# Shaping a nanobody against a Hyphomicrobiales RNA-binding protein

How does a binder hold a surface where greasy side chains lie among charged ones? It must cover the first kind without burying the second unpaired. Our target, an RNA-binding protein from Hyphomicrobiales, poses this problem on a patch of strands and loops. Every structure and outcome here is computed, not measured.

Target: MGRRGSSREPDAGDSGGLDTLRLDKWIWFARFQRAREACAELVRKGHVRVNGRRVTQPGSVVRIGDVLTLALPGETRVVEVISLAERREGSEAAAMLYRILESSSRQGRKND

Starting nanobody: EVQLVESGGGLVQAGGSLRLSCVASGISSDLTHAAWYRQPPGNERDWVATIMDDRIFYADSVKGRFTVSRDNAKNTLYLQMNSLEPEDTATYYCWDYERRIWGQGTLVTVSS

Predicted starting complex, target first:
Amino acid sequence: MGRRGSSREPDAGDSGGLDTLRLDKWIWFARFQRAREACAELVRKGHVRVNGRRVTQPGSVVRIGDVLTLALPGETRVVEVISLAERREGSEAAAMLYRILESSSRQGRKND
Amino acid sequence: EVQLVESGGGLVQAGGSLRLSCVASGISSDLTHAAWYRQPPGNERDWVATIMDDRIFYADSVKGRFTVSRDNAKNTLYLQMNSLEPEDTATYYCWDYERRIWGQGTLVTVSS
Repeated sequence: MGRRGSSREPDAGDSGGLDTLRLDKWIWFARFQRAREACAELVRKGHVRVNGRRVTQPGSVVRIGDVLTLALPGETRVVEVISLAERREGSEAAAMLYRILESSSRQGRKND
Repeated sequence: EVQLVESGGGLVQAGGSLRLSCVASGISSDLTHAAWYRQPPGNERDWVATIMDDRIFYADSVKGRFTVSRDNAKNTLYLQMNSLEPEDTATYYCWDYERRIWGQGTLVTVSS
């Protein structure tokens, strides 16, 4: 993203070349669900879209720059992935993994 | 093979308006999942707006001043920029979420 043709810069070493993360892990690290199993089930049930396409394999990859649509209980969240993580951390760190594009599902009814 | 070409940039006075275009060419070139980003001089690329099918999302800094629209028959995404401020000076880029490609950028300069 900071460079003209890439949404992510390569790291210095070959081991730092992991540019992807499992979709269910990322959702869990970002704290959209409390349990990792719930994140995998959210994906299996077809409640997650990656760049507009429904994804049902929890092990599908996610990359920096992807847009996820998450159909959560009571709301839909649209987020852009801005970072990948190696572990689940606290709420502030989790919120730094993404940019919210839409945080509420009330858009069509809000005018009242 | 598949290319995004931005155009419509230029020099404009503060308070003015500009309309940018992003034309997709090549195989399967609809822009149903696309975004506008901008890179101010000496800074990183910032998100401006995203279109996902019929849903459009805007960064807070441009909401109410910028409008995205799409002409699917021409495979063209537009960014109408009104009430421009010097802080809007940047190279504006189009991003295709599905193909993960950038356009070449078009420079917008807003003078005081």

Numbering is sequential along each chain. Initially, the nanobody's CDR2 and CDR3 loops lie against target Asn51, Val67 and Val78, while framework Trp47 covers target Leu101. Each design mutates the parent sequence, the best so far.

## T50Y and Y97K

How do T50Y and Y97K affect the bound state? It is predicted to be destabilised. No reliable pose emerges. CDR2's Thr50 only grazed target Leu101, but CDR3's Tyr97 covered target Asn51 and Val67, where a charged lysine may fit poorly.

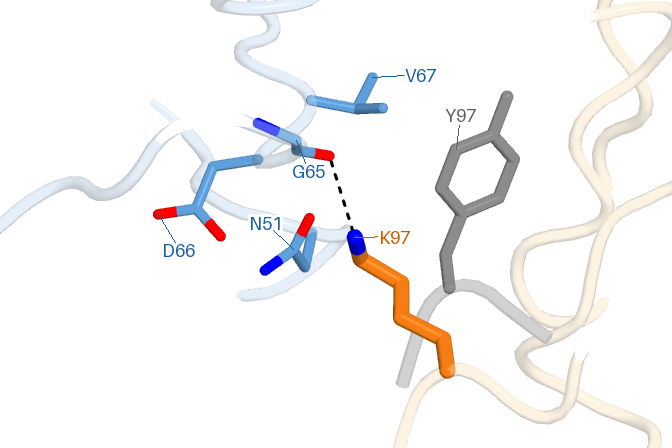
Y97K beside target Asn51 and Val67, with the old side chain gray, the new orange and the target blue. Dashes in these pictures mark polar contacts in a single prediction; a bond that most other predictions lack is treated as absent in the text.

## F57L and Y97K

Are F57L and Y97K an improvement or a regression? A predicted regression. CDR2's Phe57 rested on target Val78 and Glu102. Two contacting rings go at once and the placement becomes uncertain, so neither mutation can be blamed alone.

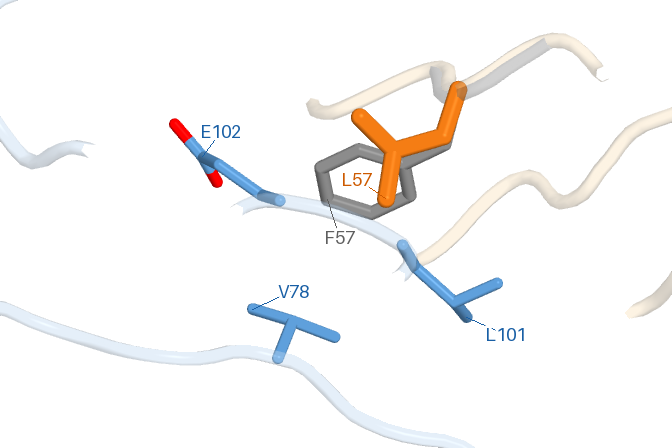
F57L near target Val78 and Glu102, overlaid on the earlier pose.

## H33F and R100V

Would H33F and R100V tighten or loosen the grip? Loosen it, the model predicts. CDR1's His33 hydrogen-bonded to target Asn51's backbone, and CDR3's Arg100 paired with target Asp66. Neither hydrophobic replacement can make such bonds, perhaps explaining why no convincing complex forms.

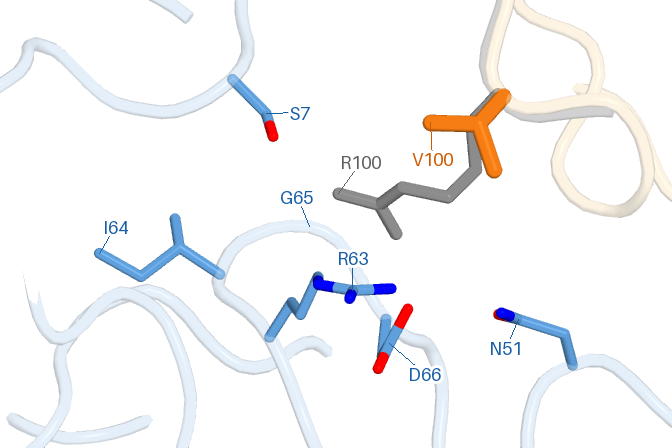
R100V near target Arg63, Ile64 and Asp66, overlaid on the earlier pose.

## R55D and F57Y

What do R55D and F57Y do to the bound state? They are expected to destabilise it. One reverses a CDR2 charge that merely brushed target Gln107; the other adds a hydroxyl beside target Val78 and Glu102. Without a trustworthy pose, the cause stays unclear.

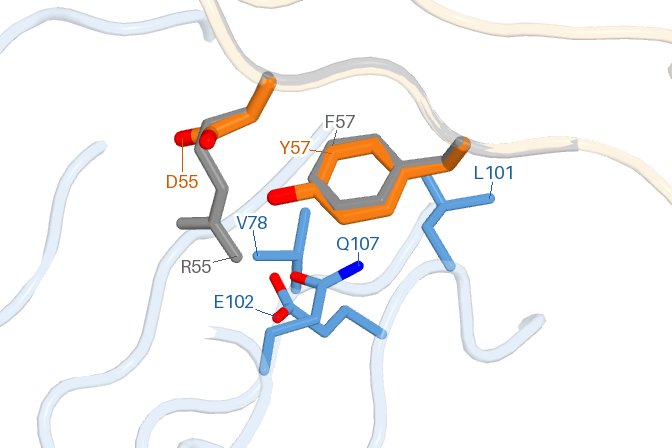
F57Y and R55D near target Val78, Glu102 and Gln107, overlaid on the earlier pose.

## F57Y and W95T

Do F57Y and W95T improve on the parent sequence? No, predicted binding regresses. The pose is unresolved. CDR3's Trp95 scarcely reached target Gly65, so contacts explain little, though its bulk might support the loop.

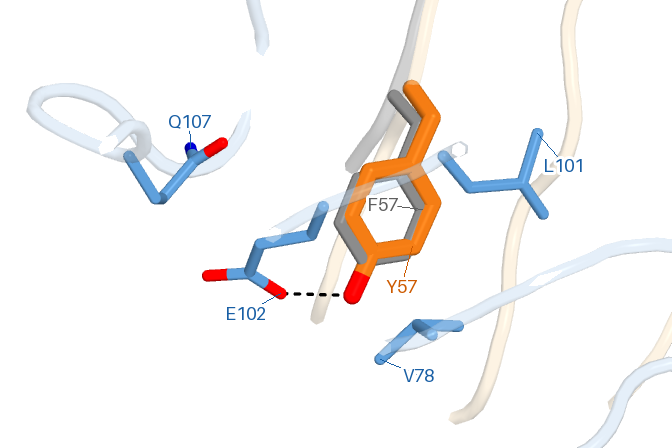
F57Y near target Val78, Leu101 and Glu102.

## T50I and F57Y

Would T50I and F57Y tighten or loosen the hold? Tighten it greatly, by prediction, making this the parent sequence. Where threonine grazed target Leu101, Ile50 packs against target Val67, while Tyr57 keeps the old ring's contacts. The binder shifts, its His33 and Asp46 bonding to target Arg53 and Arg99 respectively. Since F57Y also appeared in two losing designs, the hydrophobic isoleucine plausibly matters, but it is never tested alone.

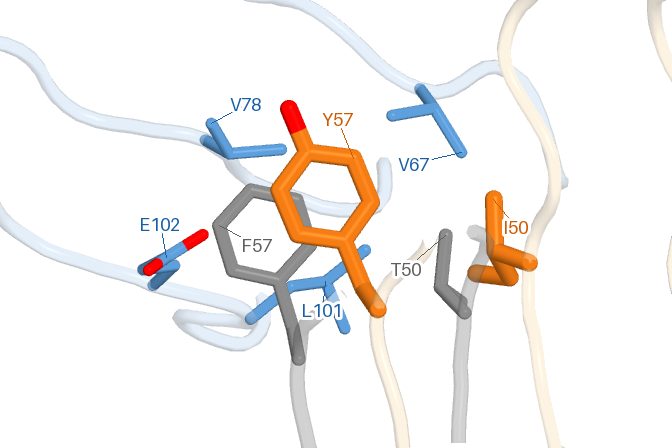
T50I and F57Y near target Val67, Val78, Leu101 and Glu102.

## M52Y and Y97V

How does the bound state respond to M52Y and Y97V? It is strongly destabilised in the model. CDR2's Met52 and Tyr97 both lay on target Asn51 and Val67. Enlarging one and shortening the other may spoil that shared fit; no dependable pose results.

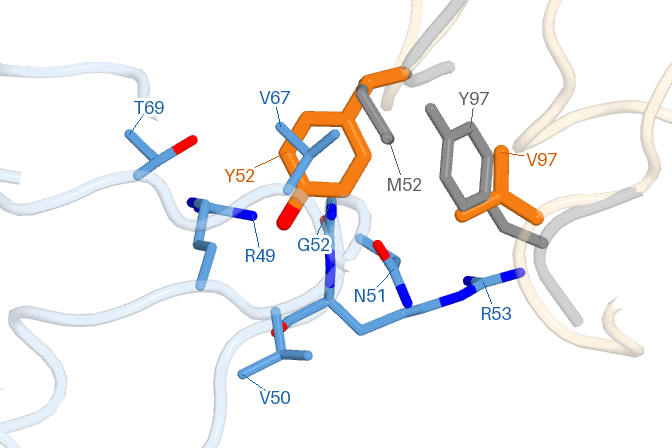
M52Y and Y97V near target Asn51, Gly52 and Val67, overlaid on the earlier pose.

## I50F and Y97L

Are I50F and Y97L a step forward or back? A large predicted step back. Phe50 keeps target Val67 and adds Leu101, but Leu97 loses Val67, retaining only Asn51, as the pose shifts. An extra hydrophobic contact need not make a better design.

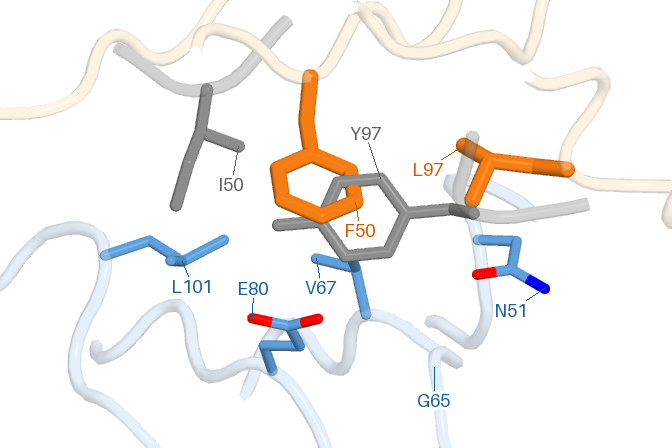
I50F and Y97L near target Asn51, Val67 and Leu101.

## Y97V and R100K

Would Y97V and R100K firm up or relax the grip? Relax it considerably, the computation suggests. The binder finds no clear placement. Valine probably cannot span target Asn51 and Val67, and lysine keeps the charge but lacks the flat, multi-donor tip arginine offered target Asp66.

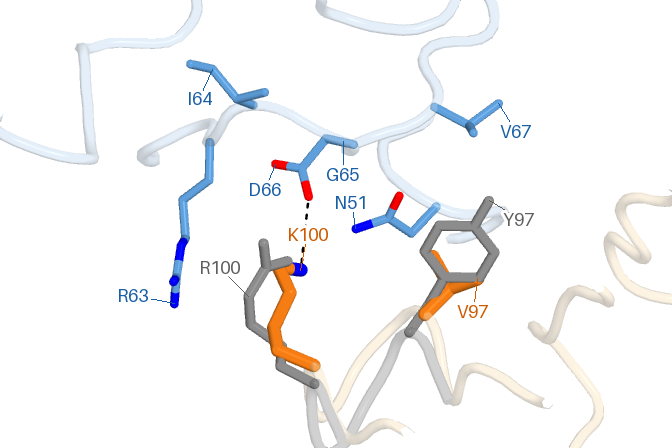
R100K and Y97V near target Asn51, Arg63, Asp66 and Val67.

## M52F and E98D

What is the impact of M52F and E98D on the bound state? It is predicted to be stabilised, and both carry forward. Phe52 covers target Asn51, Gly52 and Val67, as methionine did, and CDR3's shorter Asp98 preserves the salt bridge to target Arg53. The pose shifts and Ile50 leaves Val67, so the contacts do not readily explain the gain.

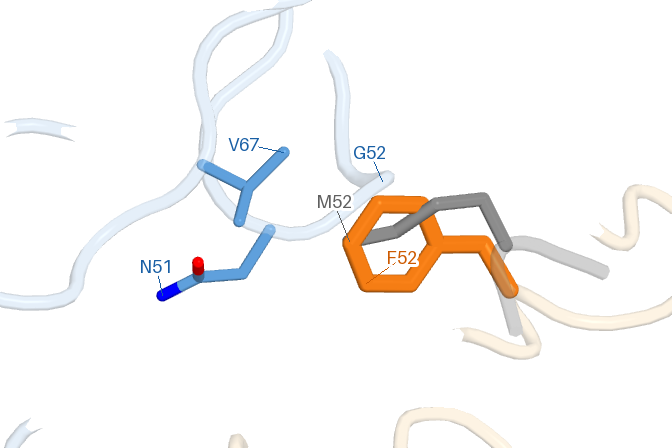
M52F against target Asn51, Gly52 and Val67.

## F52S and Y57T

Do F52S and Y57T advance binding or set it back? The model predicts a severe setback. Small polar groups replace rings that covered target Val67 and Val78. Lost hydrophobic burial likely explains why the pose becomes indeterminate.

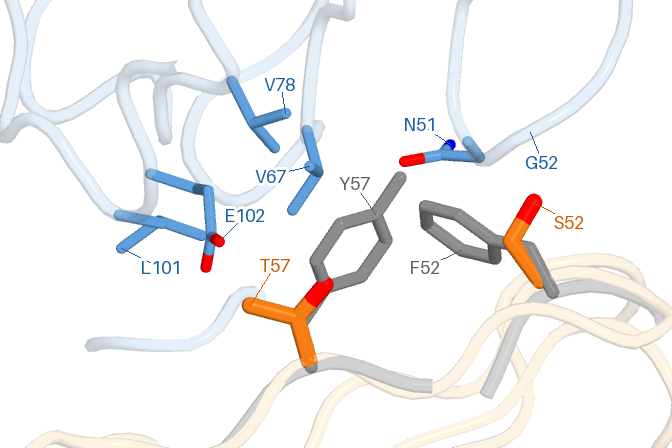
F52S and Y57T near target Asn51, Val67 and Val78, overlaid on the earlier pose.

## F52K and R100I

Would F52K and R100I strengthen or weaken the hold? A marked weakening is expected. No credible complex appears, perhaps because the chemistry is reversed: a charge replaces the ring over target Val67, and a hydrocarbon replaces the partner of target Asp66.

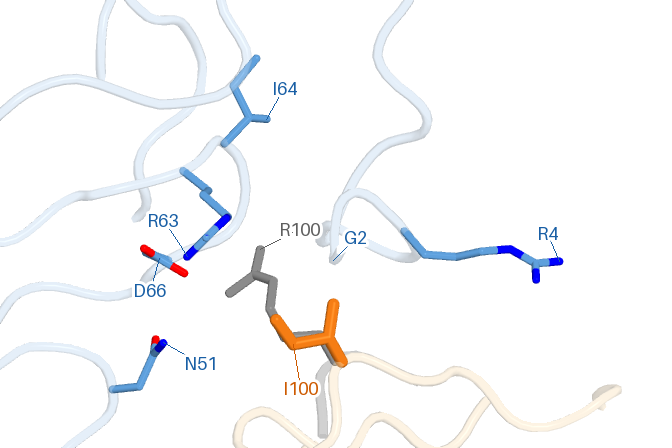
R100I near target Arg63 and Asp66, overlaid on the earlier pose.

## F52L and Y97F

How do F52L and Y97F change the bound state? They stabilise it in the prediction, giving a new parent sequence. Both keep their contacts around target Asn51 and Val67. In the shifted pose, Ile50 regains Val67, Arg55 pairs with target Glu102, and Trp47 replaces the binder's Tyr37 in bonding to target Glu80. Trimming both side chains may let the binder seat better.

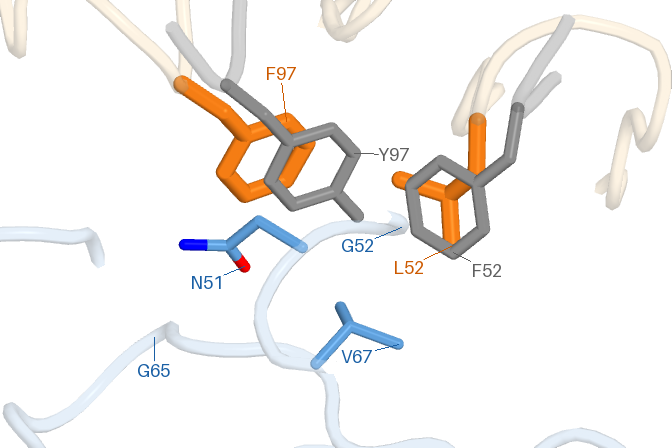
F52L and Y97F near target Asn51, Gly52 and Val67.

## Y57I and F97L

Are Y57I and F97L an improvement or a regression? A computed regression. Ile57 still touches target Val78 and Glu102, but loses tyrosine's Leu101 contact and hydrogen bond to Glu102. The pose shifts, and Leu97 again misses target Val67, suggesting this position needs a ring's reach.

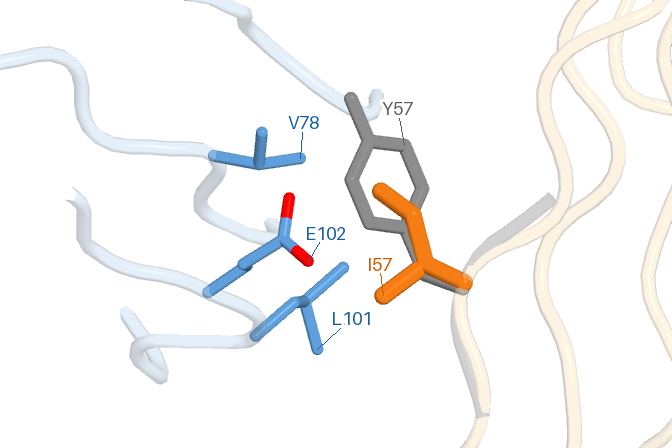
Y57I near target Val78, Leu101 and Glu102, with the old binder overlaid on the new pose.

## T32S and R55L

Would T32S and R55L tighten or loosen the grip? Loosen it sharply, by prediction. CDR1's Thr32 only skimmed target Arg53, whereas Arg55 formed a salt bridge with target Glu102, arguably the greater loss. Neither replacement makes lasting contact, and binder His33, Ile50 and Tyr57 each lose an interaction.

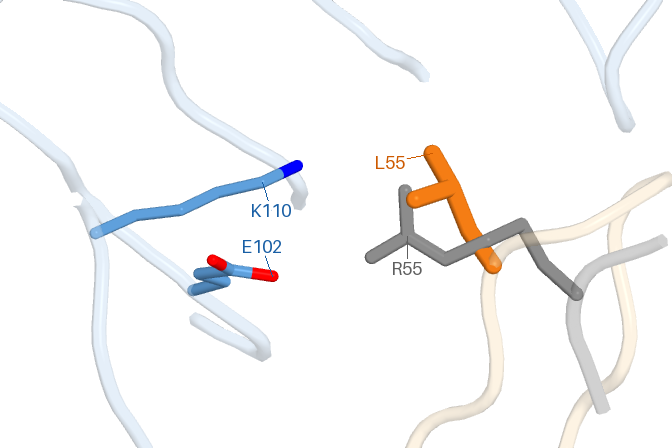
R55L near target Glu102 and Lys110.

## W95L and R100Q

What becomes of the bound state with W95L and R100Q? It is predicted to be greatly destabilised. Trp95 lay on target Pro10 and Ala12; leucine makes no consistent contact as the pose moves. Neutral Gln100 avoids repulsion from target Arg63, but forfeits the Asp66 salt bridge and the hydrogen bond to target Asp11's backbone.

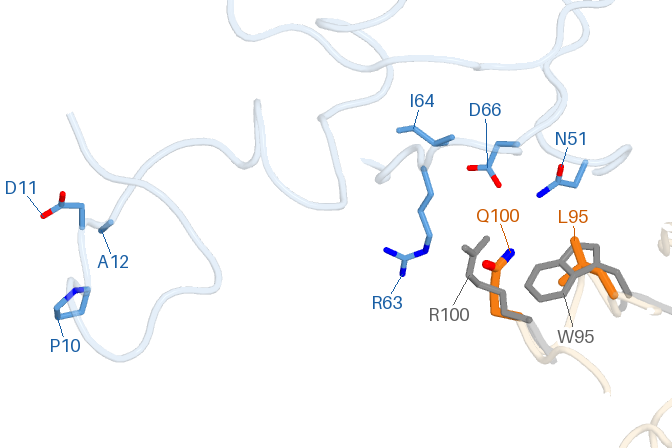
R100Q and W95L near target Pro10, Ala12, Arg63 and Asp66.

## What does this target want?

The best design carries T50I, M52L, F57Y, Y97F and E98D. Its modelled interface is confident, and its predicted binding is far better than the starting nanobody's.

Best sequence: EVQLVESGGGLVQAGGSLRLSCVASGISSDLTHAAWYRQPPGNERDWVAIILDDRIYYADSVKGRFTVSRDNAKNTLYLQMNSLEPEDTATYYCWDFDRRIWGQGTLVTVSS

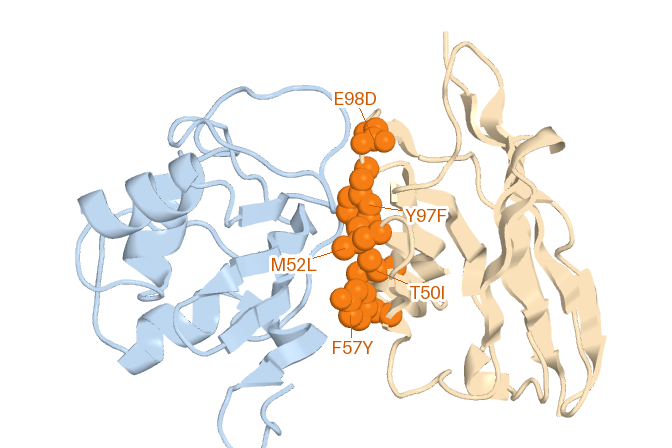
The final complex, target pale blue and binder pale orange, with mutated side chains as orange spheres.

The predictions favor a hydrophobic cluster over target Val67 and neighboring Asn51: isoleucine at binder position 50, leucine at 52 and an aromatic ring at 97. Binder Tyr57 and Trp47 extend the cover across target Val78 and Leu101, while Trp95 rests on target Pro10.

Around this core they favor polar partners: binder His33 for target Asn51's backbone, Asp98 for target Arg53, Arg55 for target Glu102, Asp46 for target Arg99, and Arg100 for target Asp66.

They disfavor rings at binder position 50, polar or charged groups at 52, nonaromatic residues at 57, 95 or 97, and replacing Arg55 or Arg100. Because every mutation came in a pair, these preferences remain inferences.